Minibinder design against a MafI family immunity protein

A tryptophan, set in a helix among aliphatic and mostly acidic side chains, marks the binding site on the target, a MafI family immunity protein from Nocardioides sp. The binder is a helical minibinder of 78 residues.

Target sequence: MNAYLLECVGFFEEVRGMVPAIDLADARSLLDHGEPAEGVSILAWVLAEQGITITNEMAAKVRRLTAELIDPQDLPAQFRV

Starting binder: MSESERAAAALRKEGILATIRIYKRVLARQREHIIDDVAENGEGAAVSPEEAPEIVETIDRLIALLDELEPLVERHLP

Modelled complex:
Amino acid sequence: MNAYLLECVGFFEEVRGMVPAIDLADARSLLDHGEPAEGVSILAWVLAEQGITITNEMAAKVRRLTAELIDPQDLPAQFRV
Amino acid sequence: MSESERAAAALRKEGILATIRIYKRVLARQREHIIDDVAENGEGAAVSPEEAPEIVETIDRLIALLDELEPLVERHLP
Repeated sequence: MNAYLLECVGFFEEVRGMVPAIDLADARSLLDHGEPAEGVSILAWVLAEQGITITNEMAAKVRRLTAELIDPQDLPAQFRV
Repeated sequence: MSESERAAAALRKEGILATIRIYKRVLARQREHIIDDVAENGEGAAVSPEEAPEIVETIDRLIALLDELEPLVERHLP
């Protein structure tokens, strides 16, 4: 129902195909328990630590989804402005 | 240790520190949600007024432990 949550879950699904399932558990839990911005932030760290090449579009999406709640210092460098 | 191994370790350390800060915020927000829910809904709250003080106190102890852990990780991980 919440458009923001749907967009965060959409990003989770995008990442789910890129990284091992074991590495997604924390982000899944945060999304499921009302902490979608934090869930997206954790996904960003999973991508960075797995060495996934980050597109400009993906970085902009993460910044937008986390902008109100997450200090940019708490995102990996390739996601910051 | 190779250069790539050092870079991976530094990235893991940075990620651990960010995760600690993220979870401190999650805990602080959940604490406030419990307090607000009890104030608004009384016995209808998801965490009852009788249980809430102990849970809030436990959350506060977890946040304090994370506050202690953060500088240890900063100082002791490569």

All structures and binding effects here come from generating and evaluating computer models, not from measurement.

The binder lays its first helix across the site. Its Glu14 and Ala18 meet target Trp45, its Thr19 and Ile22 meet target Ile42, and its Arg21 pairs with target Asp74. Further along, the helix passes over target Leu30, Glu35 and Glu38. Each step makes swaps in the parent sequence, meaning the best binder so far, and they carry forward only if predicted binding improves.

The first step is Tyr23Ser + Gln30Arg. Tyr23 rests against target Leu30, and Gln30 hydrogen-bonds to target Glu35. Once the swaps are introduced, the design is predicted to be a weaker binder. It has no reliable modelled placement, so the lost ring and the altered hydrogen bond are only candidate causes.

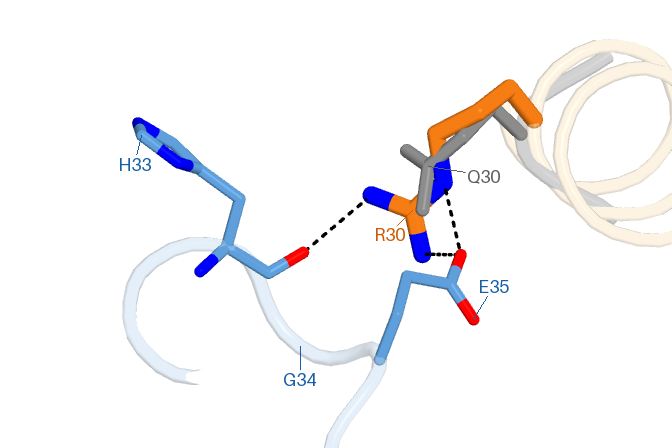
Gln30Arg near target His33 and Glu35, with the old side chain gray, the new one orange and target residues blue. Throughout, dashed lines are the polar contacts of just the one model drawn; some don't hold up in repeat predictions, and the text doesn't count them.

Glu14Asn + Ile22Val changes a glutamate that lies against target Trp45 and forms a salt bridge with target Arg80, and an isoleucine that touches target Glu38 and Ile42. Relative to the parent sequence, the pair is likely very detrimental to binding. The new contacts are uncertain, but both side chains are shorter and may fail to reach their partners.

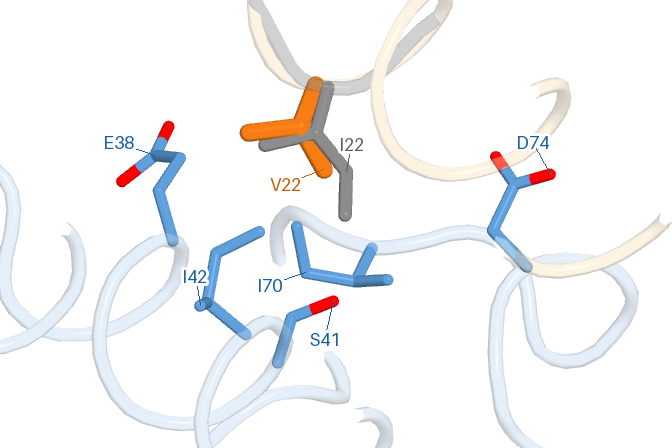
Ile22Val among target Glu38, Ser41, Ile42, Ile70 and Asp74.

Glu14Ile + Ile22Lys alters the same partners of target Trp45 and Ile42. Adding these swaps should make binding much weaker. No clear bound arrangement emerges. Isoleucine cannot pair with target Arg80, and lysine brings charge to a nonpolar contact, so either could be responsible.

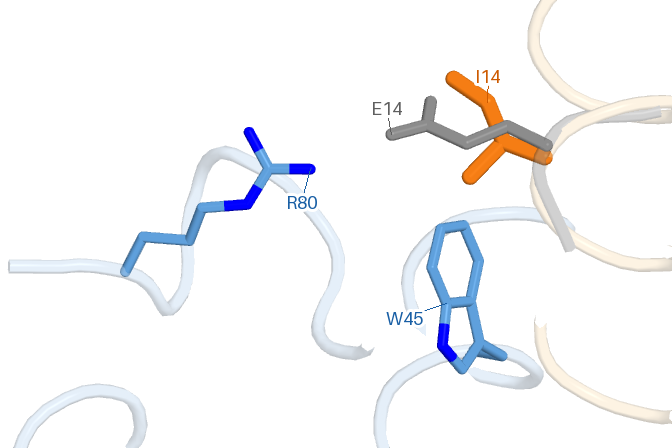
Glu14Ile, laid onto the earlier design's pose, with target Trp45 and Arg80.

Val26Asn + Arg29Ala moves along the helix. Val26 sits against target Leu30, Glu35 and Glu38, and Arg29 forms salt bridges with both glutamates. The short version: likely far worse binding. The model cannot place this binder with confidence, perhaps because asparagine is too polar for the leucine or alanine offers the carboxylates nothing.

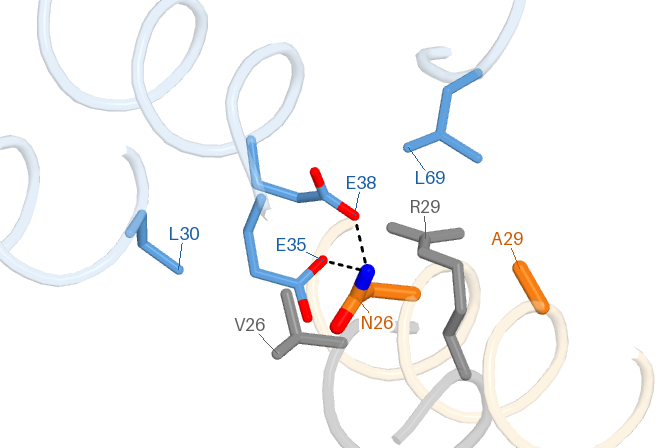
Val26Asn + Arg29Ala with target Leu30, Glu35, Glu38 and Leu69.

Tyr23Met + His33Tyr replaces the ring on target Leu30 and a binder histidine with no steady target contact. With both introduced, the binder is expected to hold more weakly. Its position is unresolved. Methionine is hydrophobic but flexible, and may be a poor substitute for a flat ring.

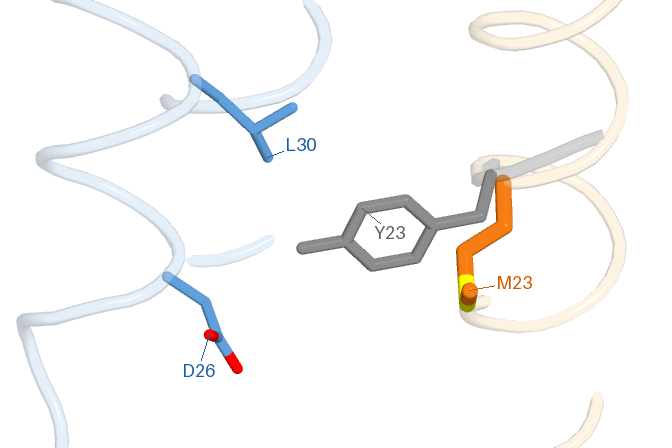
Tyr23Met beside target Asp26 and Leu30.

Arg29Asn + Ala46Arg changes the arginine bridging target Glu35 and Glu38, plus a loop alanine off the interface. Compared with the parent sequence, this is likely highly beneficial for binding, and both swaps carry forward. Asn29 hydrogen-bonds to both glutamates and still lies against Glu35, while Arg46 makes no lasting contact. A compact amide may fit here better than a long, mobile arginine, though Arg46 could also contribute and neither swap is tested alone.

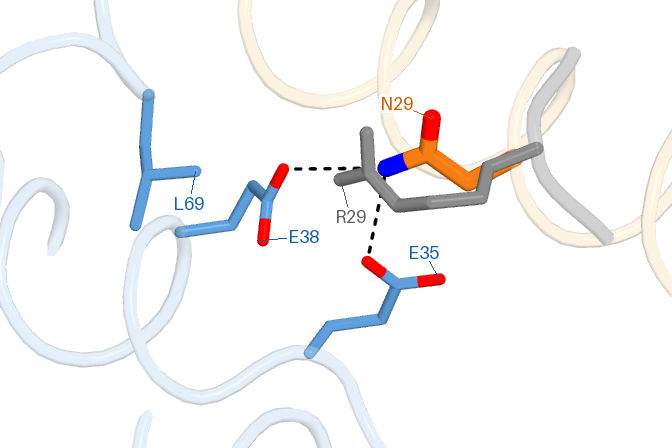
Arg29Asn with target Glu35, Glu38 and Leu69.

Gly44Asp + Glu57Ala alters a loop residue and one in the binder's second helix, neither in steady contact with the target. Adding them should leave binding about the same, so the parent sequence stays. The new residues also lie off the interface, which probably explains the result.

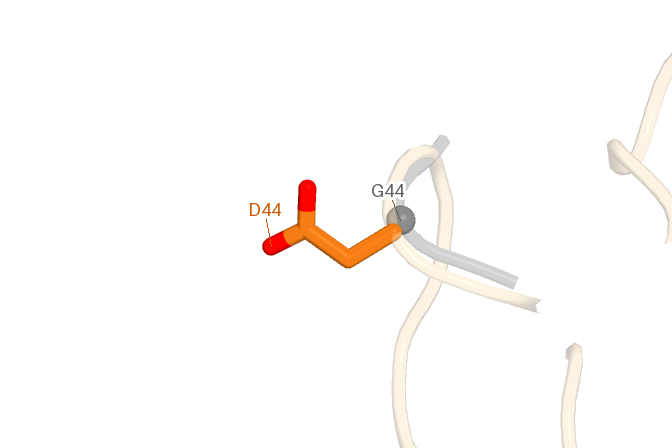
Gly44Asp, with no target residue close enough to draw.

Glu43Gly + Glu57Ala removes two binder glutamates that have no regular target partner. In short: likely no real change, and neither swap is kept. The replacements gain no contacts, and trimming distant negative charge seems to offer little, even against an acidic site.

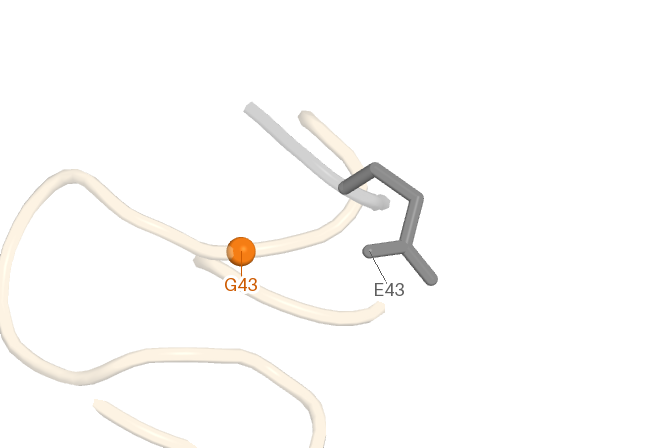
Glu43Gly, with the old binder laid onto the new pose and no target residue nearby.

Glu14Leu + Asn29Tyr replaces the partner of target Trp45 and Arg80 along with the amide that bonds to target Glu35 and Glu38. Once these are in, the design becomes a much weaker binder in the prediction. No dependable pose is found. Leucine cannot form the salt bridge, and tyrosine may be too bulky beside the glutamates.

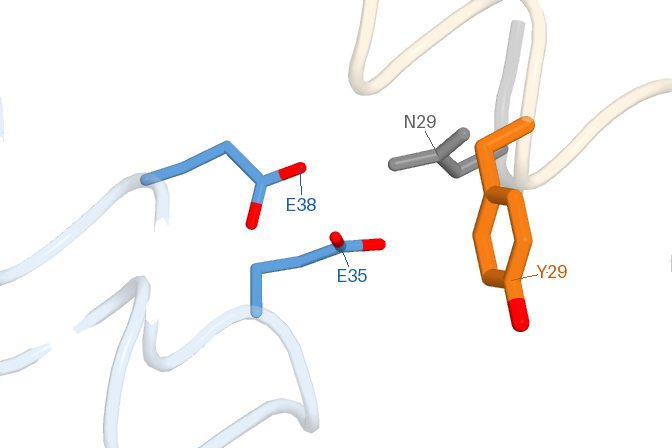
Asn29Tyr beside target Glu35 and Glu38.

In Leu11Phe + Glu14Trp, aromatic rings replace a leucine resting on target Glu49 and the glutamate at target Trp45 and Arg80. Against the parent sequence, this is likely very harmful to binding. The bound geometry is uncertain, with crowding and the missing charge both plausible causes.

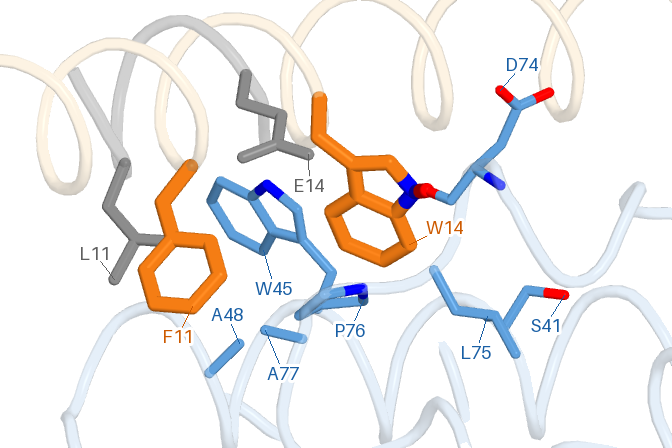
Leu11Phe + Glu14Trp near target Trp45, Ala48 and Asp74.

Tyr23Gly + Asp37Glu strips the side chain that covers target Leu30 and lengthens an aspartate outside the interface. These swaps should make binding far weaker. Neither new residue holds a target contact, and binder Ile22 also loses its packing against target Ile42. This suggests that the tyrosine helps seat its neighbour, or that glycine loosens the helix.

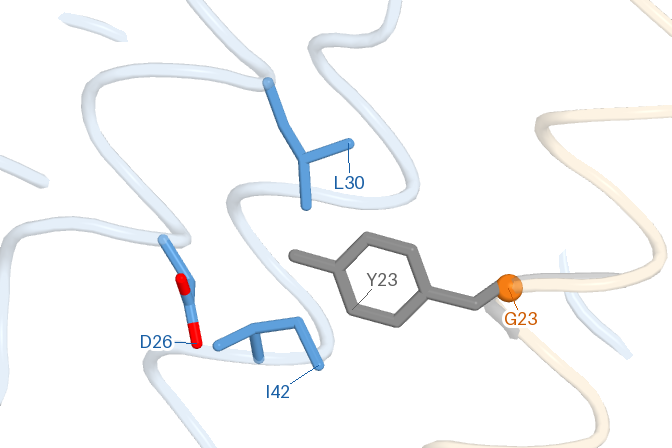
Tyr23Gly with target Asp26, Leu30 and Ile42.

Next comes Arg25Lys + Leu72Glu. Arg25, initially paired with target Asp74, now lies against target Glu38 in a salt bridge and hydrogen-bonds to the backbone of target Leu69. Leu72 has no steady target contact. The short version: likely better binding, and both swaps join the parent sequence. Lys25 rests against target Ile70, and Glu72 stays off the interface. Lysine's hydrocarbon stem may suit the isoleucine, but polar bonds are lost, so the contacts do not fully explain the gain.

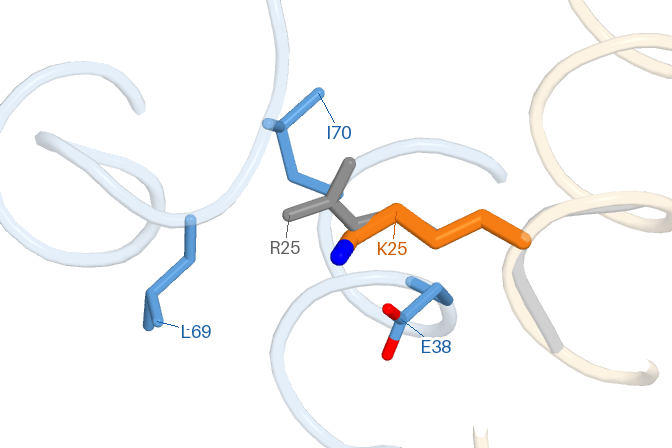
Arg25Lys with target Glu38, Leu69 and Ile70.

Glu14Gln + Tyr23Gly neutralizes the partner of target Arg80 and takes the ring away from target Leu30. With these introduced, the binder is predicted to be far weaker. It finds no settled position. Gly23 has already featured in a large loss, so the effect of glutamine itself is unclear.

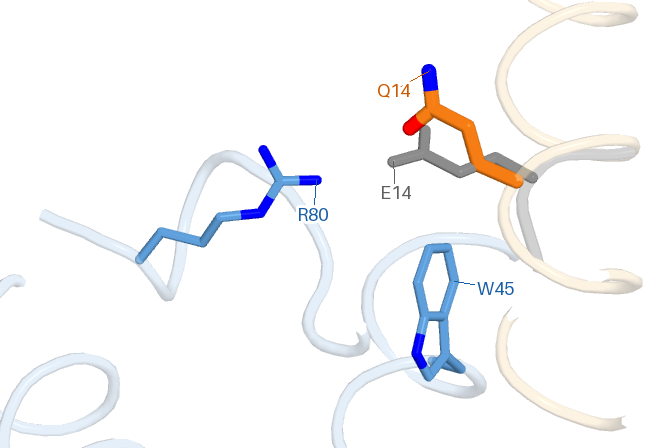
Glu14Gln beside target Trp45 and Arg80.

Glu14Asp + Ile22Phe shortens the acid at target Trp45 and Arg80 and enlarges the residue on target Glu38 and Ile42. Relative to the parent sequence, it is likely strongly detrimental. New contacts cannot be assigned. Aspartate keeps the charge but may lack the reach, and phenylalanine may overfill the space.

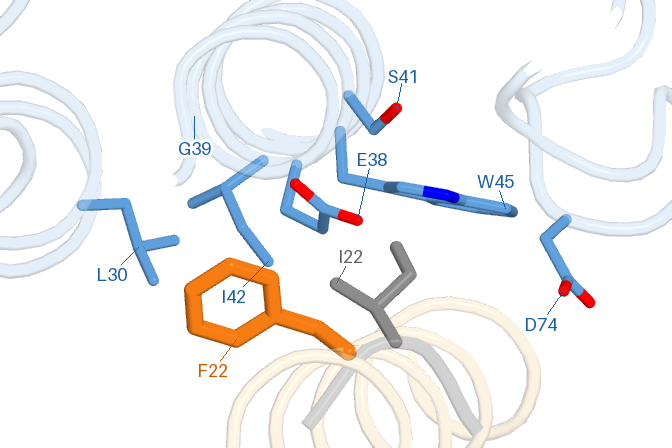
Ile22Phe, laid onto the earlier design's pose, near target Glu38, Ser41, Ile42 and Trp45.

Glu14Gln + Ala18Gly changes both residues lying on target Trp45, of which Ala18 also touches target Asp74. Adding the pair should weaken binding greatly. The model gives no trustworthy complex. Besides the lost salt bridge, glycine removes a close-fitting methyl group and may destabilize the helix.

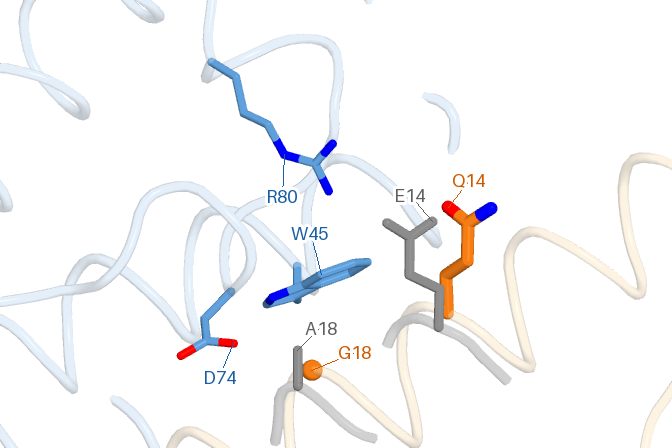
Glu14Gln + Ala18Gly with target Trp45, Asp74 and Arg80.

Lys25Trp + Gln30Arg replaces the lysine on target Ile70 and a glutamine that now hydrogen-bonds to the backbone of target His33 as well as to target Glu35. In brief: likely much worse binding. The docking is uncertain, and either larger side chain may fit poorly, despite arginine's favourable charge.

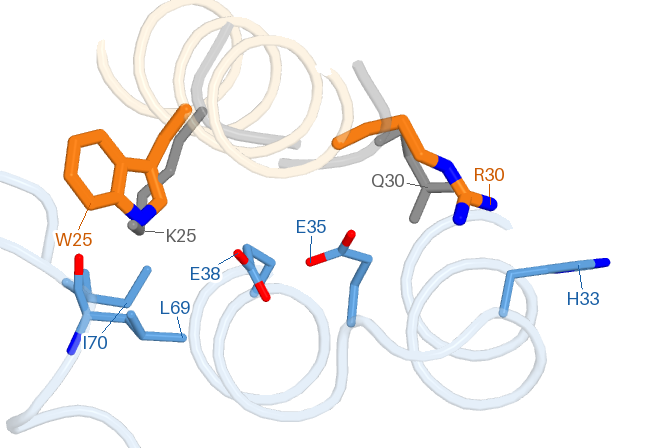
Lys25Trp + Gln30Arg near target His33, Glu35, Glu38 and Ile70.

Arg12Gln + Val26Arg changes an arginine that only grazes target Glu49 and the valine nestled against target Leu30, Glu35 and Glu38. Once both are made, the design is expected to be a far weaker binder. No firm placement results. Position 26 is the likelier cause, as it seems to need compact nonpolar packing even with acids nearby.

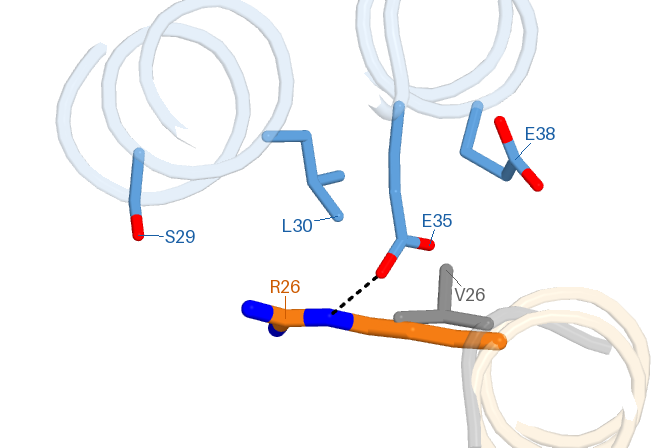
Val26Arg among target Ser29, Leu30, Glu35 and Glu38.

Glu14Leu + Ile22Thr makes the contact with target Trp45 and Arg80 nonpolar, and the contact with target Glu38 and Ile42 more polar. This is likely very damaging to binding compared with the parent sequence. The interface is poorly defined. Threonine keeps isoleucine's branching with less hydrocarbon surface, which may compound the loss of the salt bridge.

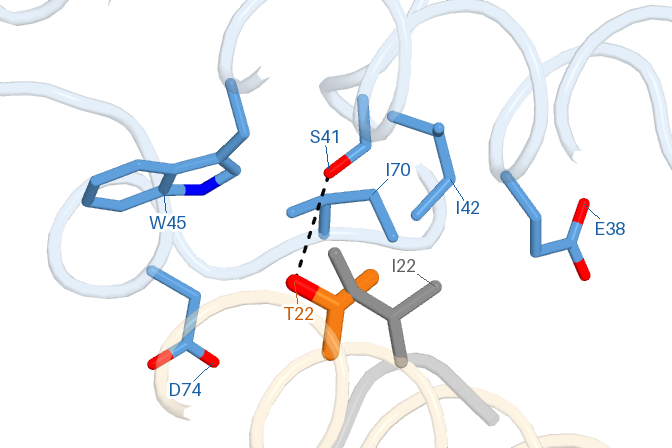
Ile22Thr near target Glu38, Ile42, Trp45 and Ile70.

Ile22Asn + Tyr23Trp alters the neighbours that cover target Glu38, Ile42 and Leu30. Adding these swaps should make binding much weaker. Without a reliable pose the cause is a guess: asparagine may give up hydrophobic packing, and tryptophan may not fit where tyrosine does.

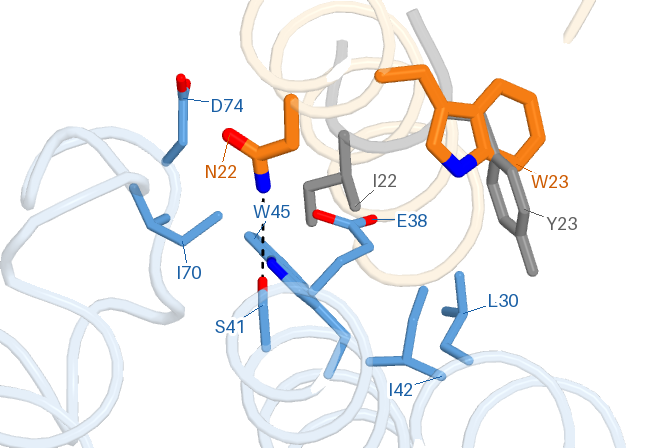
Ile22Asn + Tyr23Trp near target Leu30, Glu38, Ile42 and Trp45.

The best design overall carries Arg25Lys + Arg29Asn + Ala46Arg + Leu72Glu. It is predicted to bind far better than the starting binder, and its interface is modelled with confidence.

Final binder: MSESERAAAALRKEGILATIRIYKKVLANQREHIIDDVAENGEGARVSPEEAPEIVETIDRLIALLDELEPEVERHLP

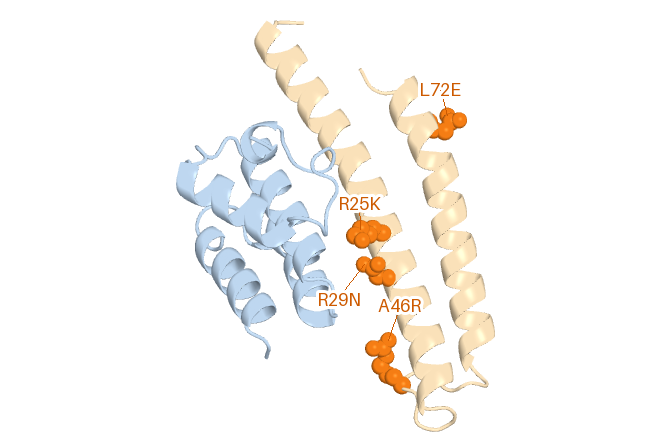
The final complex, with the target pale blue, the binder pale orange and side chains that differ from the start as orange spheres.

The predictions favor one binder helix with a nonpolar centre and well-matched polar residues on either side. At the centre, Thr19 and Ile22 cover target Ile42, while Tyr23 and Val26 cover target Leu30. The preferred side chains are a branched aliphatic one at 22, a tyrosine ring at 23 and a compact hydrophobe at 26. On one side, Glu14 and the small Ala18 lie on target Trp45, Glu14 and Arg21 form salt bridges with target Arg80 and Asp74 respectively, and Leu11 touches target Glu49. On the other, Lys25 meets target Ile70, and the amides Asn29 and Gln30 share hydrogen bonds to target Glu35, Glu38 and the His33 backbone.

Because swaps come in pairs, these preferences are inferences, and Thr19 and Arg21 are never varied. Every variant that replaces binder Glu14, Ile22, Tyr23 or Val26 is predicted to bind worse, even when the swap is conservative. The models also argue against glycine in the contact helix, bulky aromatics at binder positions 11, 25 and 29, and arginine at 26, 29 or 30. Although the site is acidic, predicted binding seems to depend more on side chains of fitting size than on added positive charge.